# Reshaping a minibinder against a luciferase-like domain

The target is a luciferase-like domain-containing protein from Actinomycetota, possibly just one domain of it. The site lies toward the end of the sequence shown, where strands, helices and connecting loops meet.

The target sequence: MKKKGVSRRERLIETINALRSIWNGDTNFEGNHFSYEDLESVIMPNTPLRIIVGANGRKMIELASNHADGVNIRVGPSIKELIHLATELAPSADFEISIHEDFDYSHPFGGDFEKWVQMGVTKRACMVNAPFDMEAISAIGARIVEATS

The 64-residue starting binder: MDMKLKFEIDLKSGDIIATLSKKDEDGEYLAEIKYENGEITIKVSDNEELKELAEEIMRRLAKL

The predicted pose of the binder on its target:
């Protein structure tokens, strides 16, 4: 019998493949967990969407490198190790390696753009809860434009 | 209090995607504001509170 974790990863891989099939305009898909037939009336996007997998460990980073367009890693104690692994396993230069953390108004830029880029990170996501400080948010935008010019 | 804002920042290009989400008992409402190569695009669900905040974000990004 399959272990629980293996079955969950298999379902995720199948879901990724099914989504790509739908977005490519395929009318049929058959997998172990998901299938469809005669899906010709679905409105297709003009361009394929990127699939980014959340990963906090080696197996999910490996899954993302083999089946997805990128990986998103929550900032934590293992962040350097996991970013290093993701850069080693990246299938191409187009593979997205993004990090995610809660927004810190006391350190809105972190002073870390160069650090993250040097480690191989391509995108940074910040979560902000209400109420929003729009002046601080505007300063982030200006700082980003300055840093990337 | 039930509204969240996410910024996604491309560290190479400086492109910014802001995503607003609001959940209530009727569903989830979304807005997306993109700043790419100095251009702004916006998509907003039909929700007044979400529209007001998305427009404020748009105005601030337009000053960049």
């Amino acid at each position: 019998m399959k272990k629980k974790g293996v079955s969950r990863r298999e379902r995720l891989i199948e879901t990724i493949n099914a989504l790509r099939s739908i977005w490519n305009g395929d009318t049929n898909f058959e997998g172990n967990h998901f299938s469809y037939e005669d899906l010709e009336s679905v409105i297709m996007p003009n361009t394929p969407l990127r699939i980014i997998v959340g990963a906090n460990g080696r197996k999910m980073i490996e899954l993302a490198s083999n089946h997805a367009d990128g990986v998103n890693i929550r900032v934590g104690p293992s962040i350097k190790e996991l970013i290093h692994l993701a850069t080693e396993l990246a299938p191409s230069a187009d593979f997205e390696i993004s990090i995610h953390e809660d927004f810190d108004y006391s350190h809105p830029f972190g002073g870390d753009f160069e650090k993250w880029v040097q480690m191989g990170v391509t995108k940074r996501a910040c979560m902000v809860n209400a109420p929003f400080d729009m002046e601080a948010i505007s300063a982030i935008g200006a700082r980003i434009v300055e840093a990337t010019s | 209090m039930d509204m969240k804002l996410k910024f996604e920042i491309d560290l190479k290009s400086g492109d910014i995607i802001a995503t607003l989400s609001k959940k209530d008992e009727d569903g989830e409402y979304l807005a997306e504001i993109k700043y790419e190569n100095g251009e702004i695009t916006i998509k907003v669900s039909d929700n007044e509170e979400l529209k007001e905040l998305a427009e404020e974000i748009m105005r601030r990004l337009a000053k960049l």

The target–binder structures are computer models, and every binding outcome is a prediction drawn from them. Each round makes substitutions in the current lead, the best binder so far. Initially that is the starting design, which has no reliably modelled position on the target.

## p.Arg60Asp

What does reversing a charge in the binder's helix do? With p.Arg60Asp, predicted binding stays about the same. Neither version docks convincingly, so there are no contacts to compare, and the lead stands.

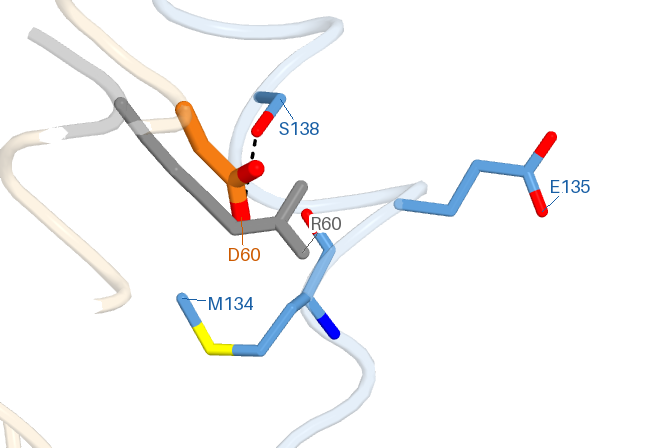
Close-up of p.Arg60Asp near target Met134, Glu135 and Ser138, with the old side chain gray, the new one orange and target residues blue. Here and below, any dashes link polar atoms that lie close in one sampled model; a bond that most other predictions lack is treated as absent in the text.

## p.Ile16Val/p.Ile57Asp

How about a smaller side chain on the binder's second strand and an acid in its helix? The calculation disfavors p.Ile16Val/p.Ile57Asp, and it is dropped. Both substitutions remove hydrophobic surface, though no dependable complex shows whether that matters.

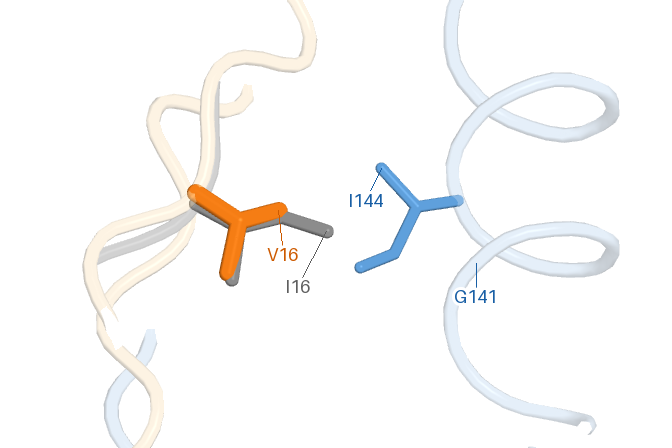
The p.Ile16Val substitution near target Gly141 and Ile144.

## p.Leu11Lys/p.Arg60Ala

What if a binder loop gains a positive charge while the helix loses one? The p.Leu11Lys/p.Arg60Ala variant is predicted to bind worse and is set aside. Its placement is too uncertain to suggest why.

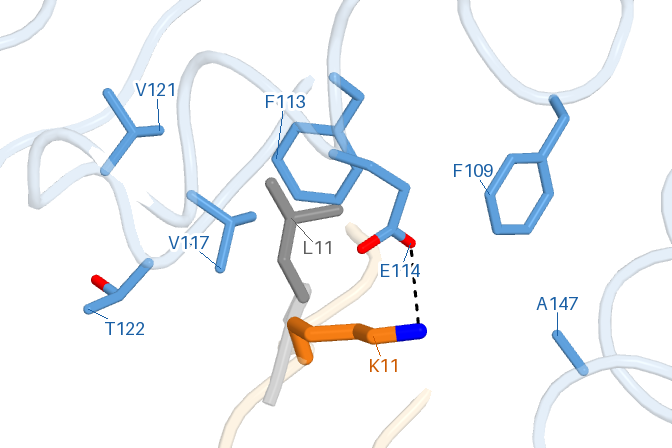
The p.Leu11Lys substitution near target Phe113, Val117 and Val121.

## p.Leu20Ala

Does trimming a second-strand leucine matter? Expected affinity hardly moves with p.Leu20Ala. The binder still has no settled position, and Leu20 stays.

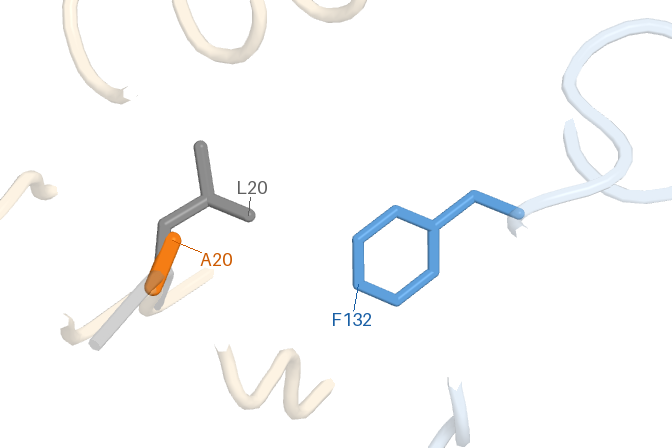
The p.Leu20Ala substitution near target Phe132.

## p.Arg60Lys

Does the type of positive group in the helix count? The calculation is essentially indifferent to p.Arg60Lys. Docking remains uncertain, and the lead keeps its arginine.

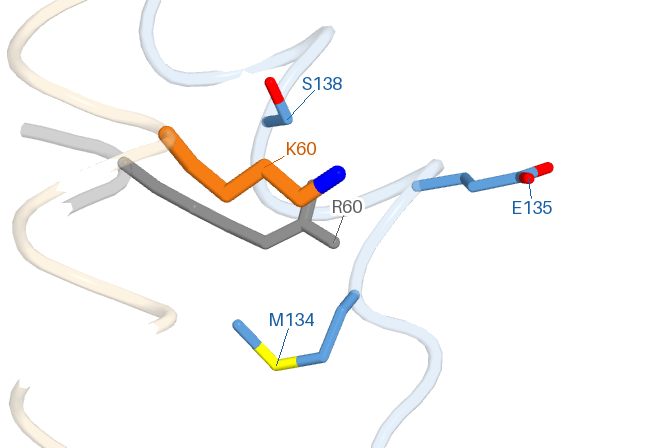
The p.Arg60Lys substitution near target Met134, Glu135 and Ser138.

## p.Lys12Arg/p.Leu53Ala

What comes of a conservative loop swap plus a shorter helix side chain? The p.Lys12Arg/p.Leu53Ala pair is predicted to bind about as well as the lead. No credible interface emerges, and neither substitution is kept.

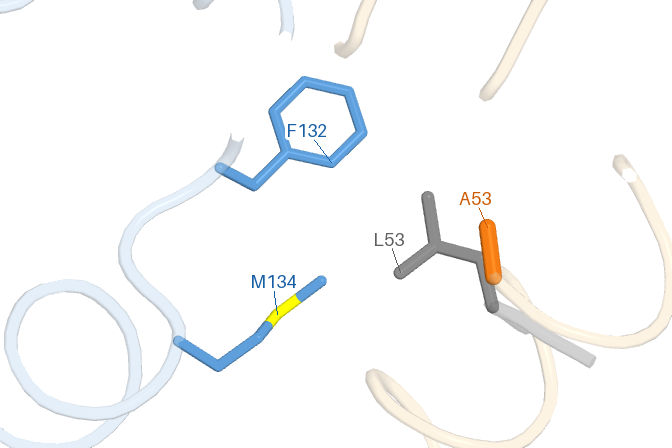
The p.Leu53Ala substitution near target Phe132 and Met134.

## p.Lys6Ala/p.Ile9Pro

How do alanine and proline fare in the binder's first strand? Together, p.Lys6Ala/p.Ile9Pro is expected to reduce affinity and is discarded. Proline lacks the backbone NH used in strand pairing, a plausible cost, although no reliable contacts back this up.

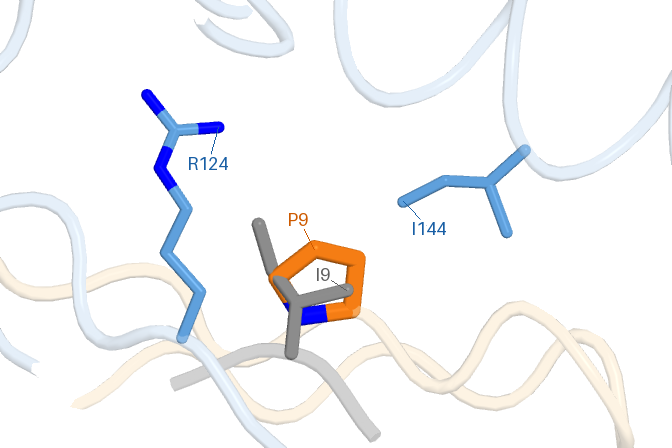
The p.Ile9Pro substitution near target Arg124 and Ile144.

## p.Lys4Asn/p.Ile57Val

What about removing a first-strand charge and shortening a helix isoleucine? Predicted binding is much the same for p.Lys4Asn/p.Ile57Val. The binder remains unplaced and the lead unchanged.

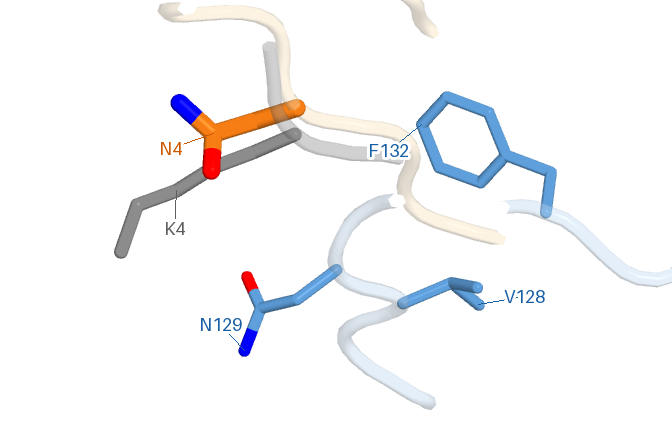
The p.Lys4Asn substitution near target Val128, Asn129 and Phe132.

## p.Leu5Lys/p.Lys6Asn

What happens when a lysine shifts one place along the first strand? The p.Leu5Lys/p.Lys6Asn variant is predicted to bind more weakly and goes no further. Losing a hydrophobic side chain may contribute, but the models offer no firm contacts.

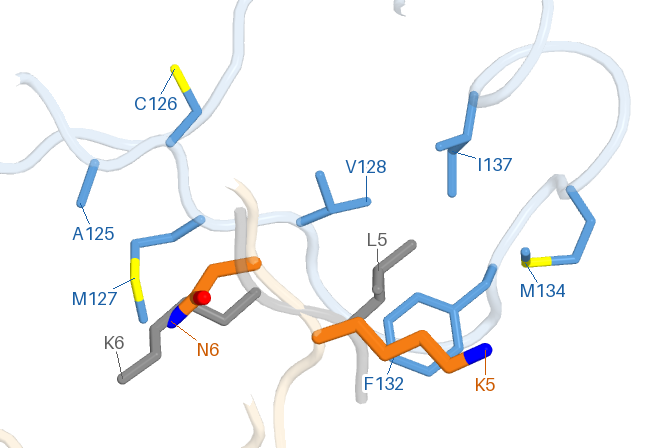
The p.Leu5Lys/p.Lys6Asn pair near target Ala125 through Val128, Phe132 and Ile137.

## p.Gly14Met

What does adding a side chain at the start of the second strand do? With p.Gly14Met, the binder is predicted to bind far more tightly, and this becomes the current lead.

The model now has a well-defined interface. Binder Met14 rests against the target's Phe113, Ile144 and Thr148. Glycine has no side chain to offer this largely nonpolar patch, whereas flexible, hydrophobic methionine can mould to it and probably anchors the binder. Nearby, the binder's first strand pairs with the target through backbone hydrogen bonds.

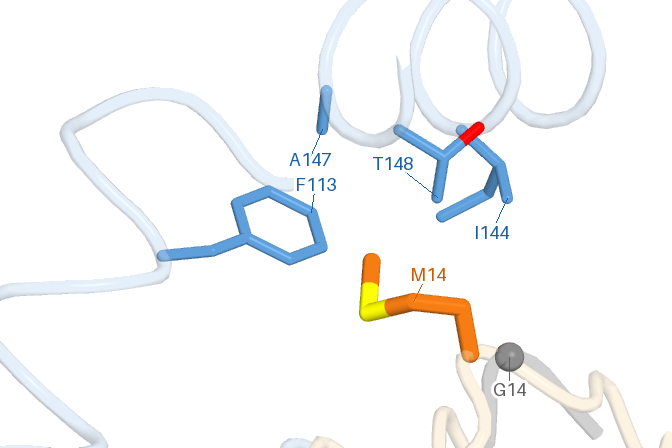
The p.Gly14Met substitution near target Phe113, Ile144 and Thr148.

## p.Asp10Phe

How does an aromatic ring compare with an acid at the first strand's end? The p.Asp10Phe substitution is disfavored by the calculation, so Asp10 stays.

Binder Asp10 only grazes target Thr122 and Lys123, while Phe10 leans on Lys123. Binder Glu8 gains a salt bridge to that lysine, and Leu5 and Phe7 reach target Val128. However, binder Lys4, Phe7 and Leu11 lose their packing against target Met127, Phe109 and Arg124, respectively. Those losses may outweigh the gains.

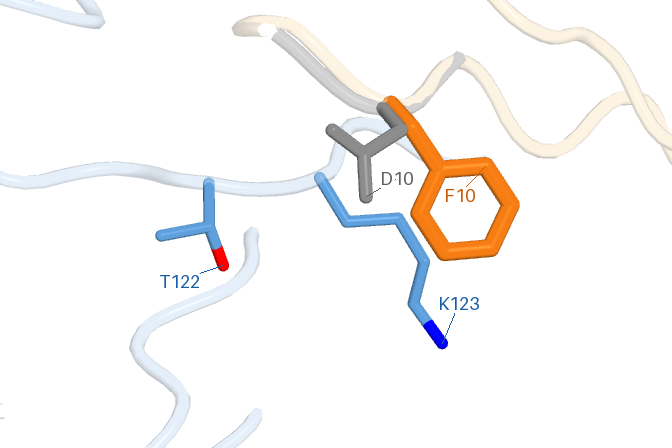
The p.Asp10Phe substitution near target Thr122 and Lys123.

## p.Leu11Thr/p.Met14Ser

What do small hydroxyl-bearing side chains do around the loop? The p.Leu11Thr/p.Met14Ser pair is expected to reduce affinity sharply and is rejected.

In the lead, Leu11 nestles among target Phe113, Val117 and Val121 through Arg124, with a backbone hydrogen bond to Thr122. Binder Met14 shares Phe113. After the swap, no stable placement remains. Threonine and serine are probably too small and polar for this surface, though their separate effects are unknown.

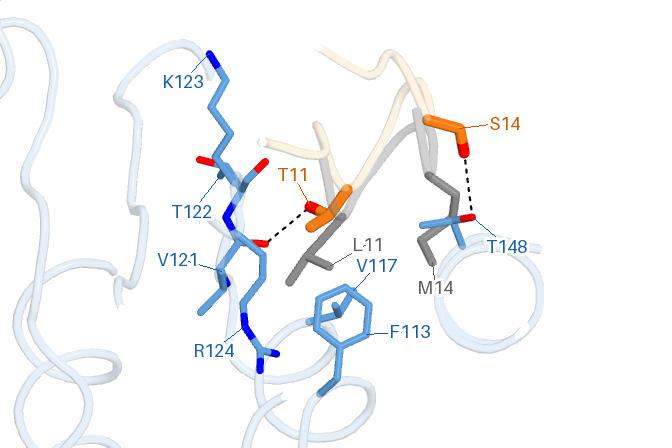
The p.Leu11Thr/p.Met14Ser pair near target Phe113, Val117, Val121 and Thr148.

## p.Leu5Phe/p.Leu53Ala

Can one leucine grow while another shrinks? The p.Leu5Phe/p.Leu53Ala variant is predicted to bind much worse, and both leucines stay.

Both touch target Phe132 in the lead. Binder Leu5 also meets target Ile137 and pairs its backbone with Val128. The variant no longer docks reliably, perhaps because the ring crowds this cluster or alanine leaves a gap. The neutral result with Ala53 earlier says little, since that binder had no defined interface to lose.

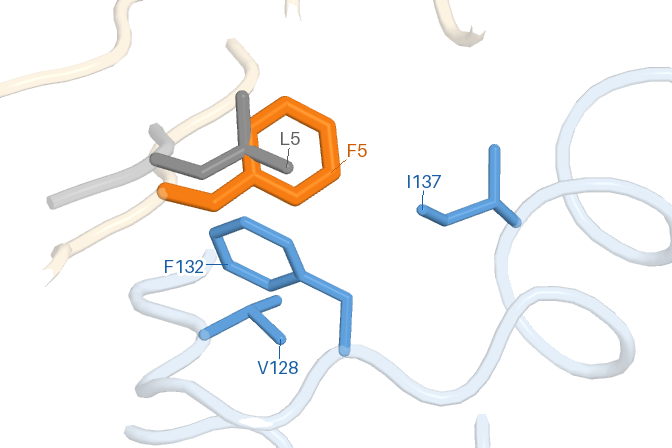
The p.Leu5Phe substitution near target Val128, Phe132 and Ile137.

## p.Leu11Tyr/p.Leu64Met

What follows from tyrosine in the loop and methionine at the binder's C-terminus? The calculation disfavors p.Leu11Tyr/p.Leu64Met, leaving the lead in place.

Tyr11 keeps the leucine's target partners, while Met64 retains target Gly141 but loses Val145. Binder Leu5 gains target Val128, and Lys6 and Glu8 gain Ala125. Against that, binder Met3 loses its backbone hydrogen bond to target Ala130, and the Lys4–Met127 and Phe7–Phe109 contacts go. Strand pairing may be disturbed, but neither substitution can be singled out.

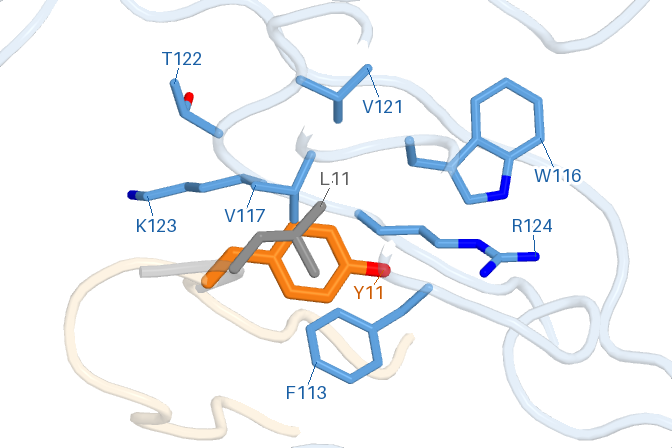
The p.Leu11Tyr substitution near target Phe113, Trp116, Val117 and Val121.

## p.Leu5Lys/p.Leu11Asn

How do polar residues fare toward either end of the first strand? With p.Leu5Lys/p.Leu11Asn, predicted binding is far weaker, and the pair is dropped.

The defined interface disappears. Lysine would bring a charge to the target's Phe132 and Ile137, and asparagine an amide to its Phe113 and Val117. Burying such groups without polar partners is costly, which likely explains the loss.

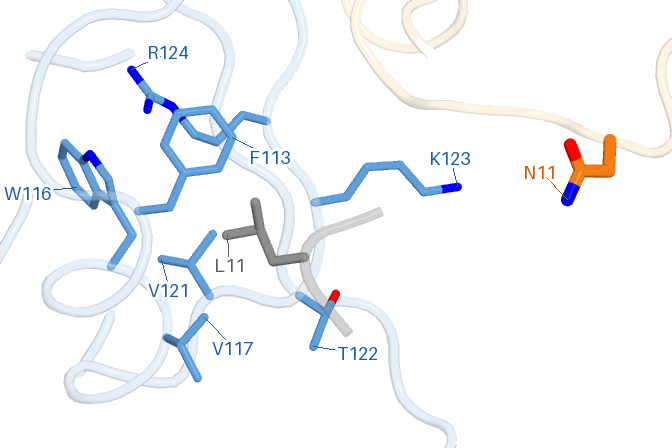
The p.Leu11Asn substitution, with the variant overlaid on the earlier design's pose, near target Phe113, Val117 and Val121.

## p.Ile40Phe/p.Arg60His

What do rings in the fourth strand and the helix bring? The p.Ile40Phe/p.Arg60His variant is predicted to bind more tightly and becomes the current lead.

Binder position 40 has no consistent target contact before or after. Arg60 packs against target Met134 and Ser138, hydrogen-bonds to both, and forms a salt bridge with Glu135. His60 gives up the bridge, lies against Met134 and Ile137, and has a backbone hydrogen bond to Ser138. Binder Leu61 also gains target Ile137. Closer helix packing may compensate for the lost charge pair, or Phe40 may help through the binder's own core.

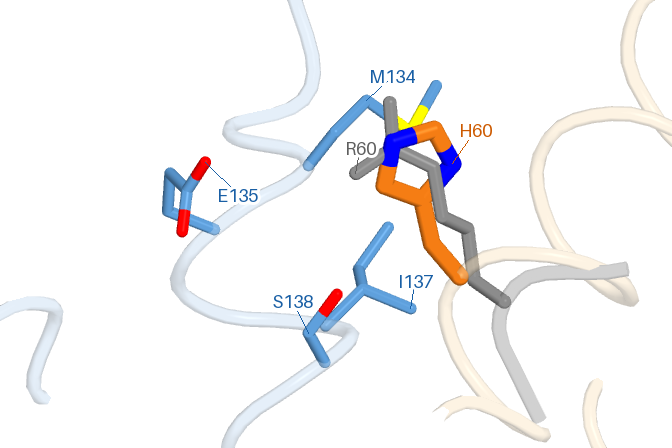
The p.Arg60His substitution near target Met134, Glu135, Ile137 and Ser138.

## p.Lys6Phe/p.Leu64Gln

What about an aromatic first-strand residue with a polar C-terminus? The p.Lys6Phe/p.Leu64Gln pair is expected to enhance affinity, and both substitutions carry forward.

Binder Lys6 touches only target Met127, whereas Phe6 spreads across Ala125, Cys126 and Met127. At the terminus, leucine's packing on target Val145 gives way to glutamine's light brush with Ala142 and Val145. Binder Phe7 loses packing against target Cys126 and Ile137. A flat ring covering the target's nonpolar strand face is a plausible benefit, though it is not tested alone.

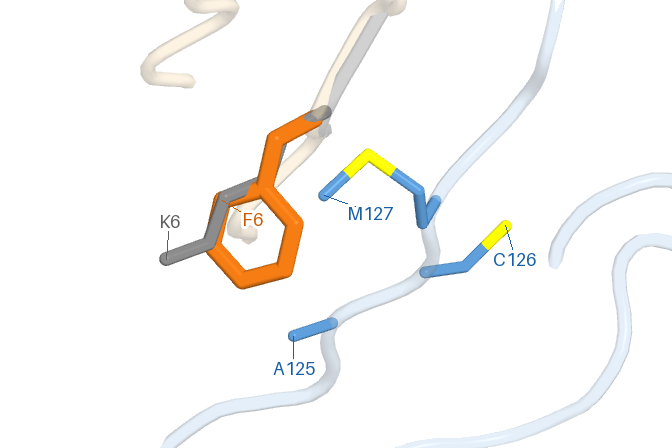
The p.Lys6Phe substitution near target Ala125, Cys126 and Met127.

## p.Ile16Leu/p.Leu53Ile

Does side-chain branching matter when size stays constant? The calculation favors p.Ile16Leu/p.Leu53Ile, which takes over as the current lead.

Binder Leu16 keeps isoleucine's contact with target Ile144 and adds Ile140, while position 53 stays on Phe132. Binder Phe7 gains target Phe103, and Tyr35 gains Val145 and a hydrogen bond to Thr148, although Met14 loses Ile144. The pair seems to refine the hydrophobic fit, with each substitution's share unresolved.

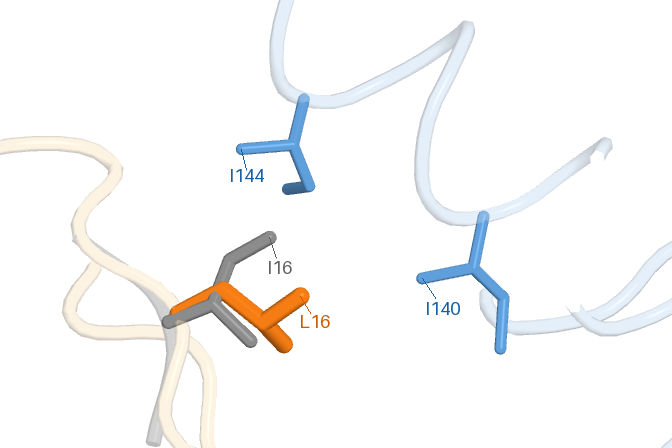
The p.Ile16Leu substitution near target Ile140 and Ile144.

## The resulting binder

The best design overall carries p.Lys6Phe/p.Gly14Met/p.Ile16Leu/p.Ile40Phe/p.Leu53Ile/p.Arg60His/p.Leu64Gln. It is predicted to bind far better than the starting design, with a confidently modelled interface.

Its sequence: MDMKLFFEIDLKSMDLIATLSKKDEDGEYLAEIKYENGEFTIKVSDNEELKEIAEEIMRHLAKQ

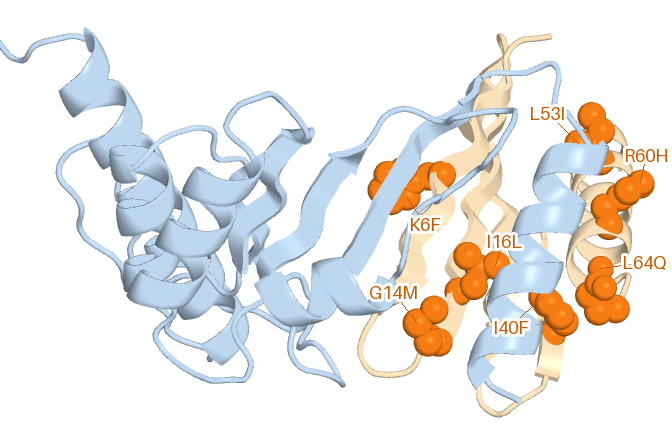
The whole final complex, with the target pale blue, the binder pale orange and side chains that differ from the start as orange spheres.

## What this target wants

The predictions favor a binder that pairs a strand with the target and surrounds it with hydrophobic side chains. Binder Met3, Leu5, Phe7, Ile9 and Leu11 make backbone hydrogen bonds to target Ala130, Val128, Cys126, Arg124 and Thr122, respectively, while Phe6 covers the strand's face.

At one end, the models favor leucine at binder position 11 and methionine at 14, both against target Phe113. Met14 is the only substitution shown to help on its own. At the other end, medium-sized aliphatic residues at binder positions 5, 20, 53 and 57 gather around target Phe132. Binder Leu16, Tyr35, Phe40, His60 and Leu61 cover the target helix from Met134 to Thr148, with Phe40 now reaching Val145. Favored designs can do without a salt bridge at position 60 and tolerate a polar residue at 64.

The calculations argue against phenylalanine at binder position 10. More tentatively, since these come in pairs, they argue against replacing Leu5 or Leu11 with polar or aromatic residues, shrinking Met14 or position 53, putting an acid at 57, or interrupting the pairing strand with proline.